A binder for this site on helicase IV from Campylobacterales has to cover a chemically mixed surface, where aromatic side chains and backbone hydrogen-bonding groups lie among acidic and basic residues. The problem is to bury the nonpolar parts while giving the polar groups partners that make up for the water they lose. No laboratory measurement is involved: the structures are predicted, and every effect is judged by computation from the modelled interface.

The target sequence is: MGRELLCNENFINEIVKASEKSSKKEQKEDFREKFKAEYRTNDGHYVRSRAELVIANWLFTEGIAYAYEKKVPIKEDVYCDFYIPKGKIYIEFWGYVDDEAYIKRKEQKIELYKKYGLNLIEIDNDKIGNLDDYLPKELLKFGVSLNL

The starting design, a 64-residue minibinder, is: QVPHITIKLEGREFIFARGDDRESLEDALELLSEYEEENPDADEETRENVEESKERLEELMEEI

The predicted pose of the binder on its target:
Amino acid sequence: MGRELLCNENFINEIVKASEKSSKKEQKEDFREKFKAEYRTNDGHYVRSRAELVIANWLFTEGIAYAYEKKVPIKEDVYCDFYIPKGKIYIEFWGYVDDEAYIKRKEQKIELYKKYGLNLIEIDNDKIGNLDDYLPKELLKFGVSLNL
Amino acid sequence: QVPHITIKLEGREFIFARGDDRESLEDALELLSEYEEENPDADEETRENVEESKERLEELMEEI
Repeated sequence: MGRELLCNENFINEIVKASEKSSKKEQKEDFREKFKAEYRTNDGHYVRSRAELVIANWLFTEGIAYAYEKKVPIKEDVYCDFYIPKGKIYIEFWGYVDDEAYIKRKEQKIELYKKYGLNLIEIDNDKIGNLDDYLPKELLKFGVSLNL
Repeated sequence: QVPHITIKLEGREFIFARGDDRESLEDALELLSEYEEENPDADEETRENVEESKERLEELMEEI
């Protein structure tokens, strides 16, 4: 099922060509991201982990438009994992890591979302295997209804 | 087999929508409008690509 969603290469190539005109600077940065972002999504881009792959493919299957690694429009220089304009919702995936620096960055990001009153959905390893149950309920909290 | 749309913008932002879903295309247009508001100093090449992407999305919406 998911593999067949990856296979419309002619349509994908046409759309990608239309968007590539804006990205001359980013082609140099894309070289670095290509070595770091190894997981190809059903909508034809690359993400940095299997968890992000699961999230991106869930959003695509549900027909939810999103931005990947979007700069959060606040004073601080931070990026979200995903952003959904429907509901103005930010999504962050938190892996399990016993790294003190990682935990501090996570806590700092959560505080920033609270400080600016931004809508945040947090996904961790406990939720990633059950997005069909978890995400619709979280989206509804911010006024986003699915399948209606 | 599901058609989709990918738009790459200056920075690290990629916008993704289903090309067969009007609501998804409308949300992609909103992402581009938000990008313009958040990046008033974007260079001319970027602004032109955003405009072209919006025009392409509107064309696809007419086909659905």

The design meets the target with two strands, the loop between them and its first helix. Each variant is compared with the parent sequence, meaning the best design up to that point. All substitutions are in the binder.

E10Q removes a charge from the binder's loop, where E10 has no lasting contact with the target. The variant is predicted to bind much more weakly. Q10 finds no partner either, but the binder moves, and its R18, E30 and L31 lose contact with target F60, P85 and Y66, respectively. Local contacts do not explain this result.

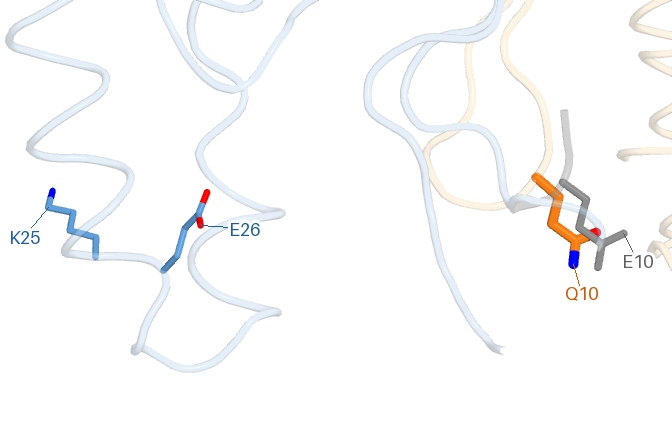
E10Q is shown with target K25 and E26; in close-ups, the old side chain is gray, the new one orange and the target's residues blue. The close-ups each come from a single predicted structure, whose polar contacts are dashed; the text goes by what most predictions agree on, which may be fewer bonds.

E34Q changes a first-helix glutamate that rests against target Y83, hydrogen bonds to it and forms a salt bridge with target K88. Predicted binding is far weaker. Q34 hydrogen bonds to target K70 instead, and the repositioned binder loses contacts with target F60 and D43. An amide has nearly the shape of a carboxylate, so the charge is probably what holds this residue by Y83 and K88.

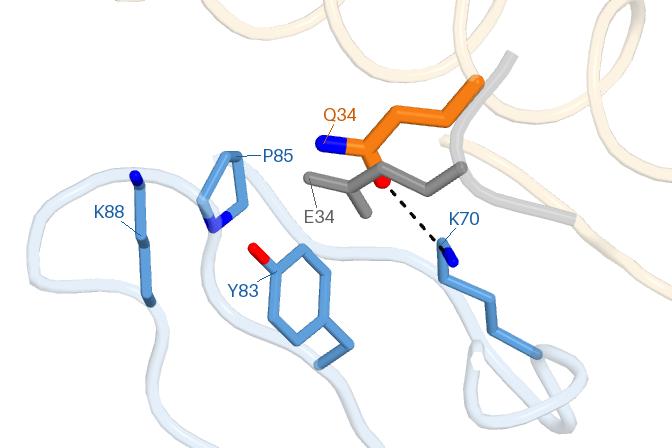
E34Q is shown with target K70, Y83, P85 and K88.

I15T and R56N are made together. Binder I15, on the second strand, only grazes target Y66, and R56, on the second helix, has no persistent contact. The pair is predicted to bind much more weakly. No reliable placement of the binder emerges, so new contacts cannot be read and the loss cannot be assigned to either substitution.

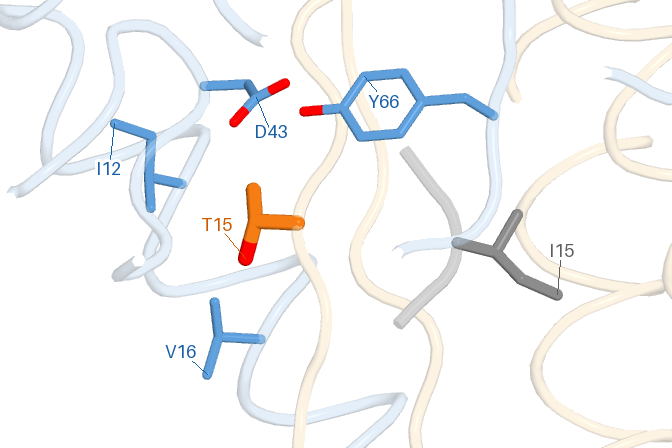
I15T is shown with target I12, V16, D43 and Y66, with the variant laid onto the earlier design's pose.

E34Y puts an aromatic ring in place of the glutamate that engages target Y83 and K88. Much weaker binding is predicted. Y34 scarcely reaches either residue, while binder E30 loses target P85 and K88, and binder E38 loses target P73. Both replacements at position 34 give up the salt bridge, which suggests that an acid here anchors the helix.

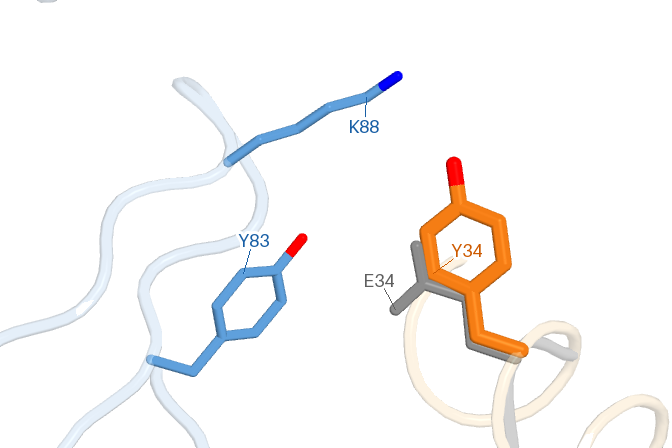
E34Y is shown with target Y83 and K88, with the old binder laid onto the new pose.

T6V and L9H form the next variant. Binder T6, on the first strand, hydrogen bonds to the backbone of target D43, while L9 in the loop has no regular partner. The modelled complex is far weaker than that of the parent sequence. V6 makes a backbone hydrogen bond with target V16, H9 remains free, and the displaced binder loses the bond from R18 to the backbone of target T61. Valine lacks threonine's hydroxyl, but the two substitutions cannot be separated.

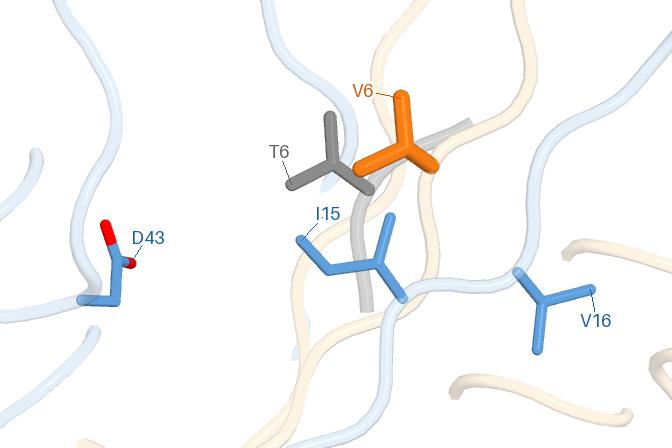
T6V is shown with target I15, V16 and D43.

E13F replaces a loop glutamate that lies against target A67 and K70. This variant is expected to bind much more weakly. F13 touches the same two residues, yet the binder resettles, and its V2 and R18 leave target F60. A large nonpolar ring may be hard to accommodate beside the lysine without disturbing the rest of the interface.

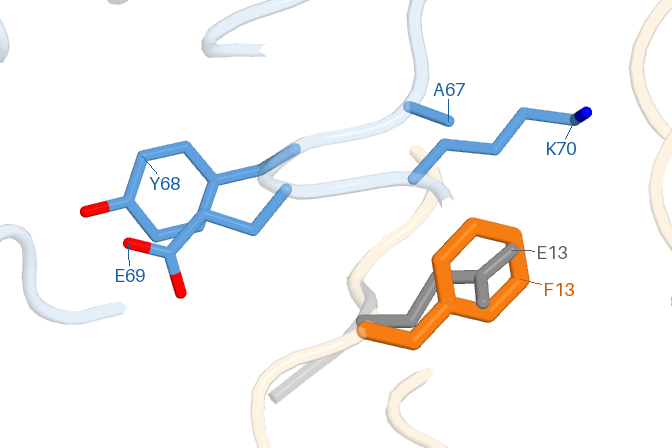
E13F is shown with target A67, Y68, E69 and K70, with the old binder laid onto the new pose.

K8P places proline in the first strand, where binder K8 makes no consistent contact. Predicted binding is essentially unchanged. P8 is also free of the target, and the bond from binder T6 to target D43 disappears as the binder moves. That bond therefore seems dispensable.

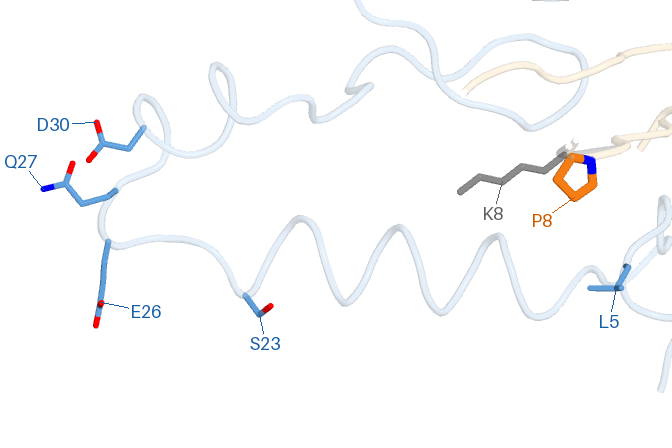
K8P is shown with target L5, S23, E26, Q27 and D30.

E13H puts a small polar ring in place of the glutamate beside target A67 and K70. It is predicted to bind about as tightly as the parent sequence. H13 keeps only the K70 contact, in a shifted complex. Neither a negative charge nor contact with A67 appears necessary at this position.

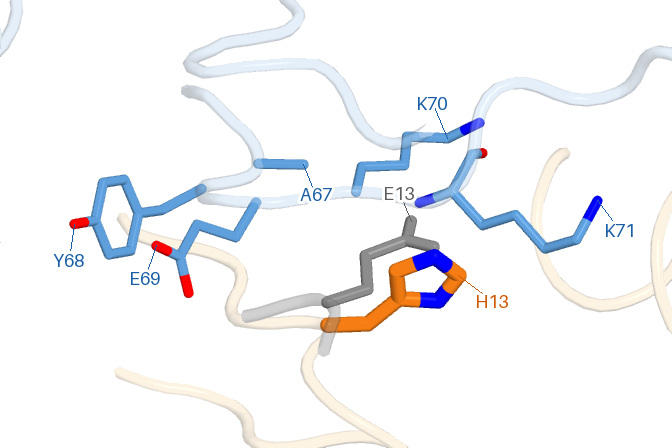
E13H is shown with target A67, Y68, E69, K70 and K71.

E13A cuts the same glutamate, with its contacts to target A67 and K70, back to a methyl group. Weaker binding is predicted. A13 still touches K70, but the binder's first helix loses contacts with target P85 and Y66. Since histidine is tolerated and phenylalanine is not, the position may prefer a polar side chain of moderate size.

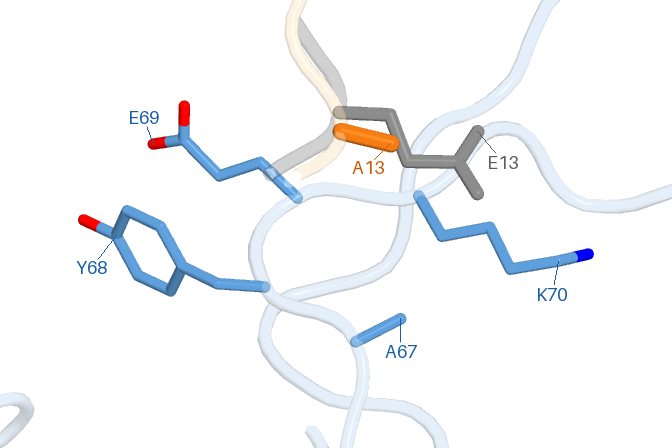
E13A is shown with target A67, Y68, E69 and K70.

S24D adds a charge to the first helix, where binder S24 lightly brushes target G63 and A65. The variant is predicted to bind more weakly. D24 contacts A65 and forms a salt bridge with target K86, but binder V2 and H4 lose contacts with target F60 and D43. Binder E23 and D27 already pair with K86 in the parent sequence, so a third acid may add too little to pay for the rearrangement.

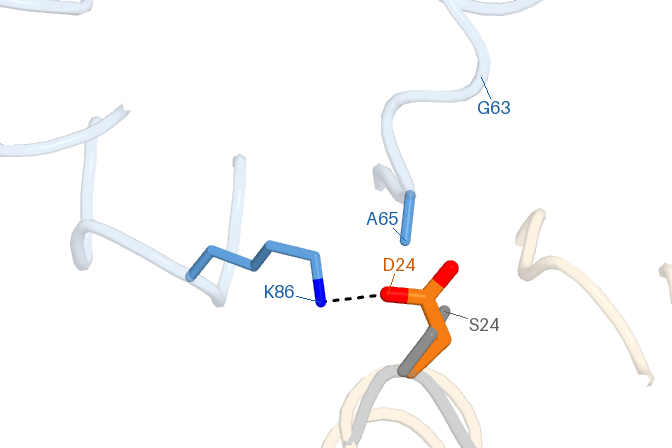
S24D is shown with target G63, A65 and K86, with the old binder laid onto the new pose.

F14I alters a second-strand residue whose backbone hydrogen bonds to that of target Y68. Here the prediction is tighter binding, and the variant becomes the parent sequence. I14 retains the backbone bond, while the binder adjusts and its T6 releases target D43. No new contact explains the gain, though β-branched isoleucine favors strands and may steady the pairing with the target.

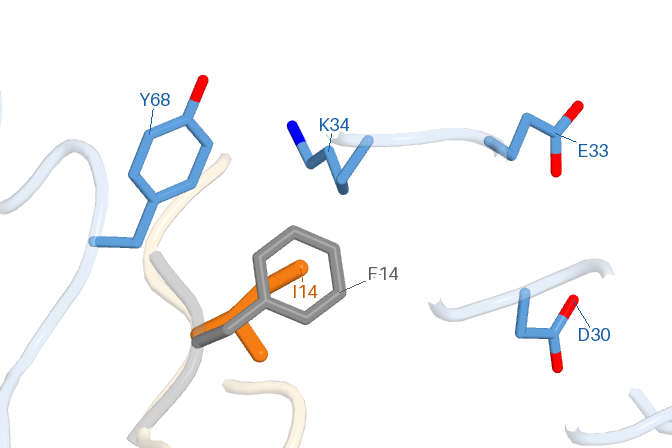
F14I is shown with target D30, E33, K34 and Y68.

R18W replaces a second-strand arginine that lies against target F60 and G63 and hydrogen bonds to the backbone of target T61. The variant is predicted to bind far more weakly. W18 merely skims target A65, and binder H4 also loses F60. Arginine probably suits this spot because its flexible chain can lie along the aromatic ring while its tip reaches a backbone carbonyl, a combination hard for rigid tryptophan to match.

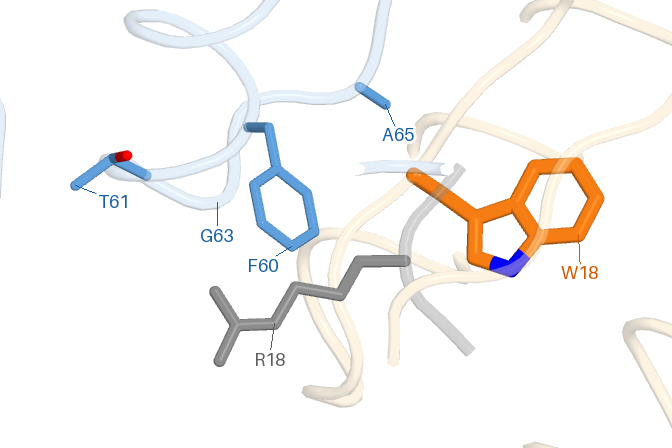
R18W is shown with target F60, T61, G63 and A65.

E13Y is made in the parent sequence carrying I14, where binder E13 still touches target A67 and K70. Computed binding is much weaker. Y13 keeps only K70, and binder F16 and L31 lose target Y68 and A65, respectively. The hydroxyl does not rescue a phenylalanine-sized ring, consistent with a limit on bulk as well as a preference for polarity.

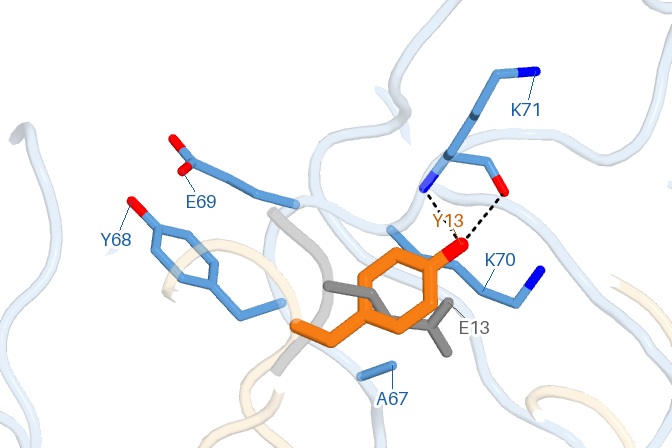
E13Y is shown with target A67, Y68, E69, K70 and K71.

F16S and G19A come together. Binder F16, on the second strand, rests against target Y66 and Y68 and pairs with the backbone of Y66, while G19 in the following loop has no stable contact. The pair is predicted to bind more tightly, and both substitutions are carried forward. S16 keeps its Y66 contacts and adds a hydrogen bond to target D43, while A19 stays free. Binder I14 now contacts target H45 and Y68, and T6 regains its bond to D43. Serine may satisfy the aspartate and let the strand settle differently, and alanine may stiffen the loop, but neither is tested alone.

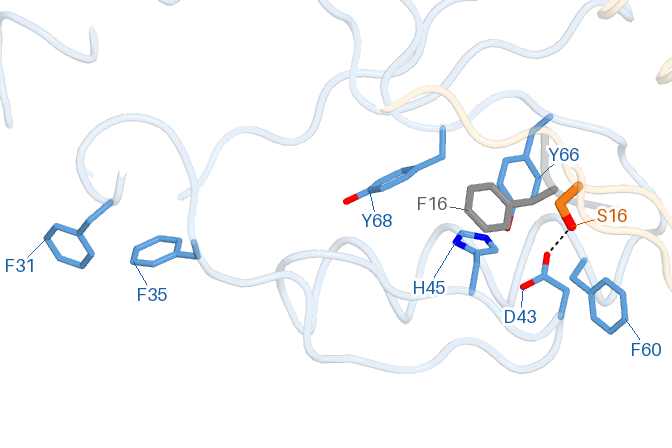
F16S is shown with target F31, F35, D43, H45, F60, Y66 and Y68.

I5E introduces an acid on the first strand, where binder I5 has no sustained contact. Predicted binding stays about the same. E5 also makes none, and binder R12 slips off target Y79, which suggests that neither this side chain nor that contact contributes much.

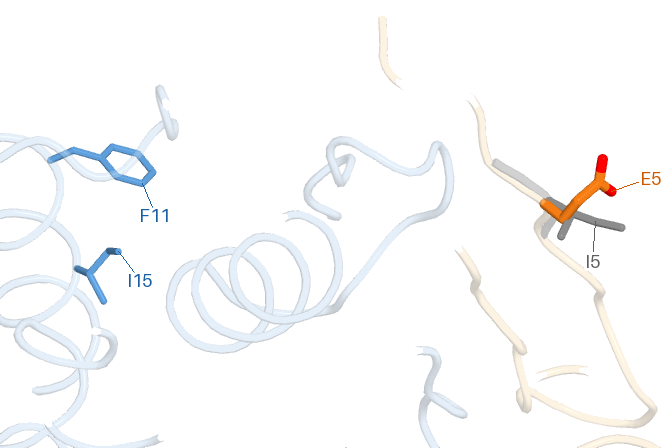
I5E is shown with target F11 and I15.

H4A shortens a first-strand histidine that lies against target D43 and F60 and hydrogen bonds to the D43 backbone. Tighter binding is predicted, making this the new parent sequence. A4 still touches both residues and trades the old hydrogen bond for one between its own backbone and that of target I12. The smaller side chain probably leaves room for the two main chains to meet.

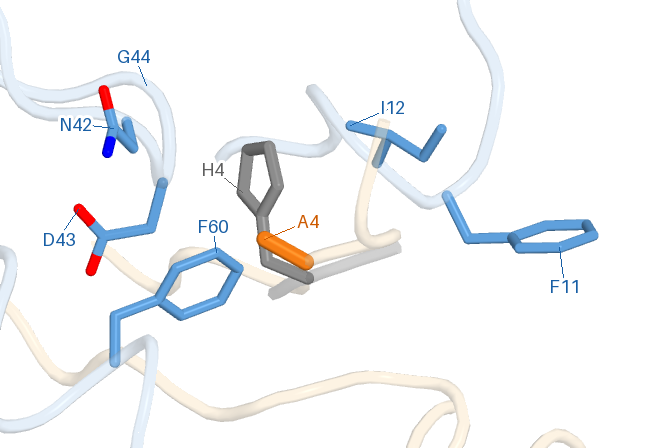
H4A is shown with target F11, I12, N42, D43, G44 and F60.

L9S makes a loop position small and polar, where binder L9 has no regular contact with the target. The variant is expected to bind more weakly. S9 comes only marginally within reach of target I12 and N13, and binder Y35 meets target I15 as the complex rearranges. These contacts do not account for the loss; leucine may help to shape the loop.

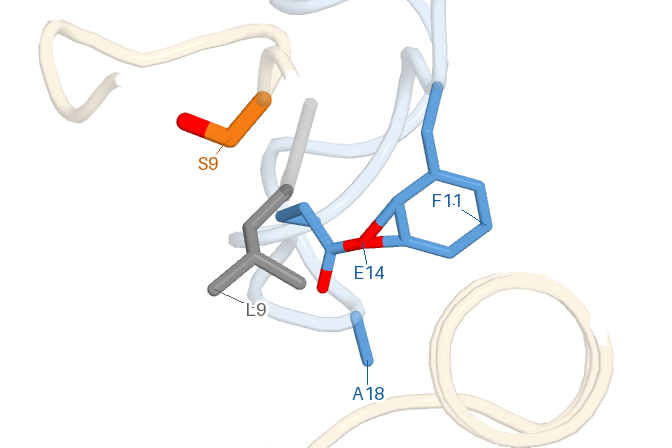
L9S is shown with target F11, E14 and A18.

A4P replaces the alanine that touches target D43 and F60 and bonds to the backbone of target I12. The modelled binding is weaker. P4 retains both side-chain contacts but loses the backbone bond. Proline has no amide hydrogen to donate, which supports the inference that this bond underlies alanine's advantage.

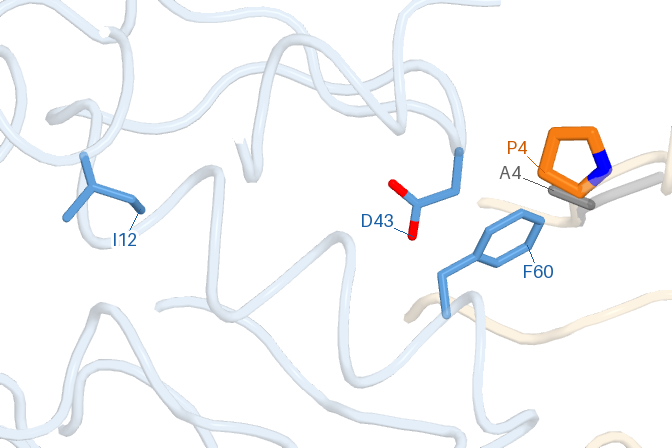
A4P is shown with target I12, D43 and F60.

E45R reverses a charge on the second helix, where binder E45 has no enduring contact. No appreciable change in binding is predicted. R45 likewise stays clear of the target, which probably explains why either charge is accepted.

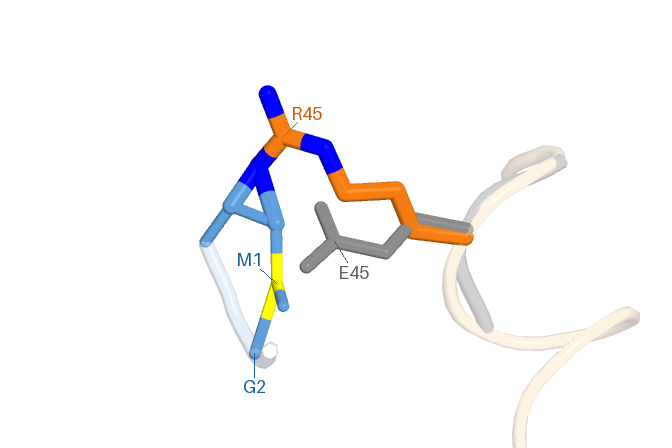
E45R is shown with target M1 and G2, with the old binder laid onto the new pose.

The best design overall carries H4A, F14I, F16S and G19A. It is predicted to bind far more tightly than the starting design, with a confidently modelled interface.

Its sequence is: QVPAITIKLEGREIISARADDRESLEDALELLSEYEEENPDADEETRENVEESKERLEELMEEI

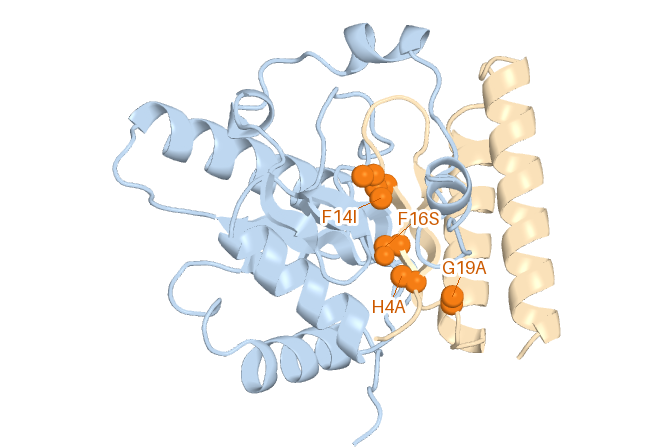
The final complex is shown with the target in pale blue, the binder in pale orange and the side chains that differ from the start as orange spheres.

The predictions favor a binder that pairs its backbone with target I12, Y66 and Y68 through compact strand residues. These are alanine at position 4, isoleucine at 14 and serine at 16, the last bonding to target D43 and supported only in combination with A19. Arginine at 18 suits target F60 and T61, and a moderately sized polar residue at 13 suits target K70. On the first helix, glutamate at 34 is favored for target Y83 and K88. The final model also places binder L31 against target Y66, A67, Y83 and P85, acids beside target K70, K86 and K88, and binder R56 and L60 against target F11, though none of these is tested alone.

The predictions disfavor large aromatics at binder positions 13, 18 and 34, alanine at 13, loss of the charge at 34, an extra acid at 24 and proline at 4. They also favor keeping L9 and E10 in the binder's loop, whose replacement lowers predicted binding even though neither has a lasting contact in the design where it is changed.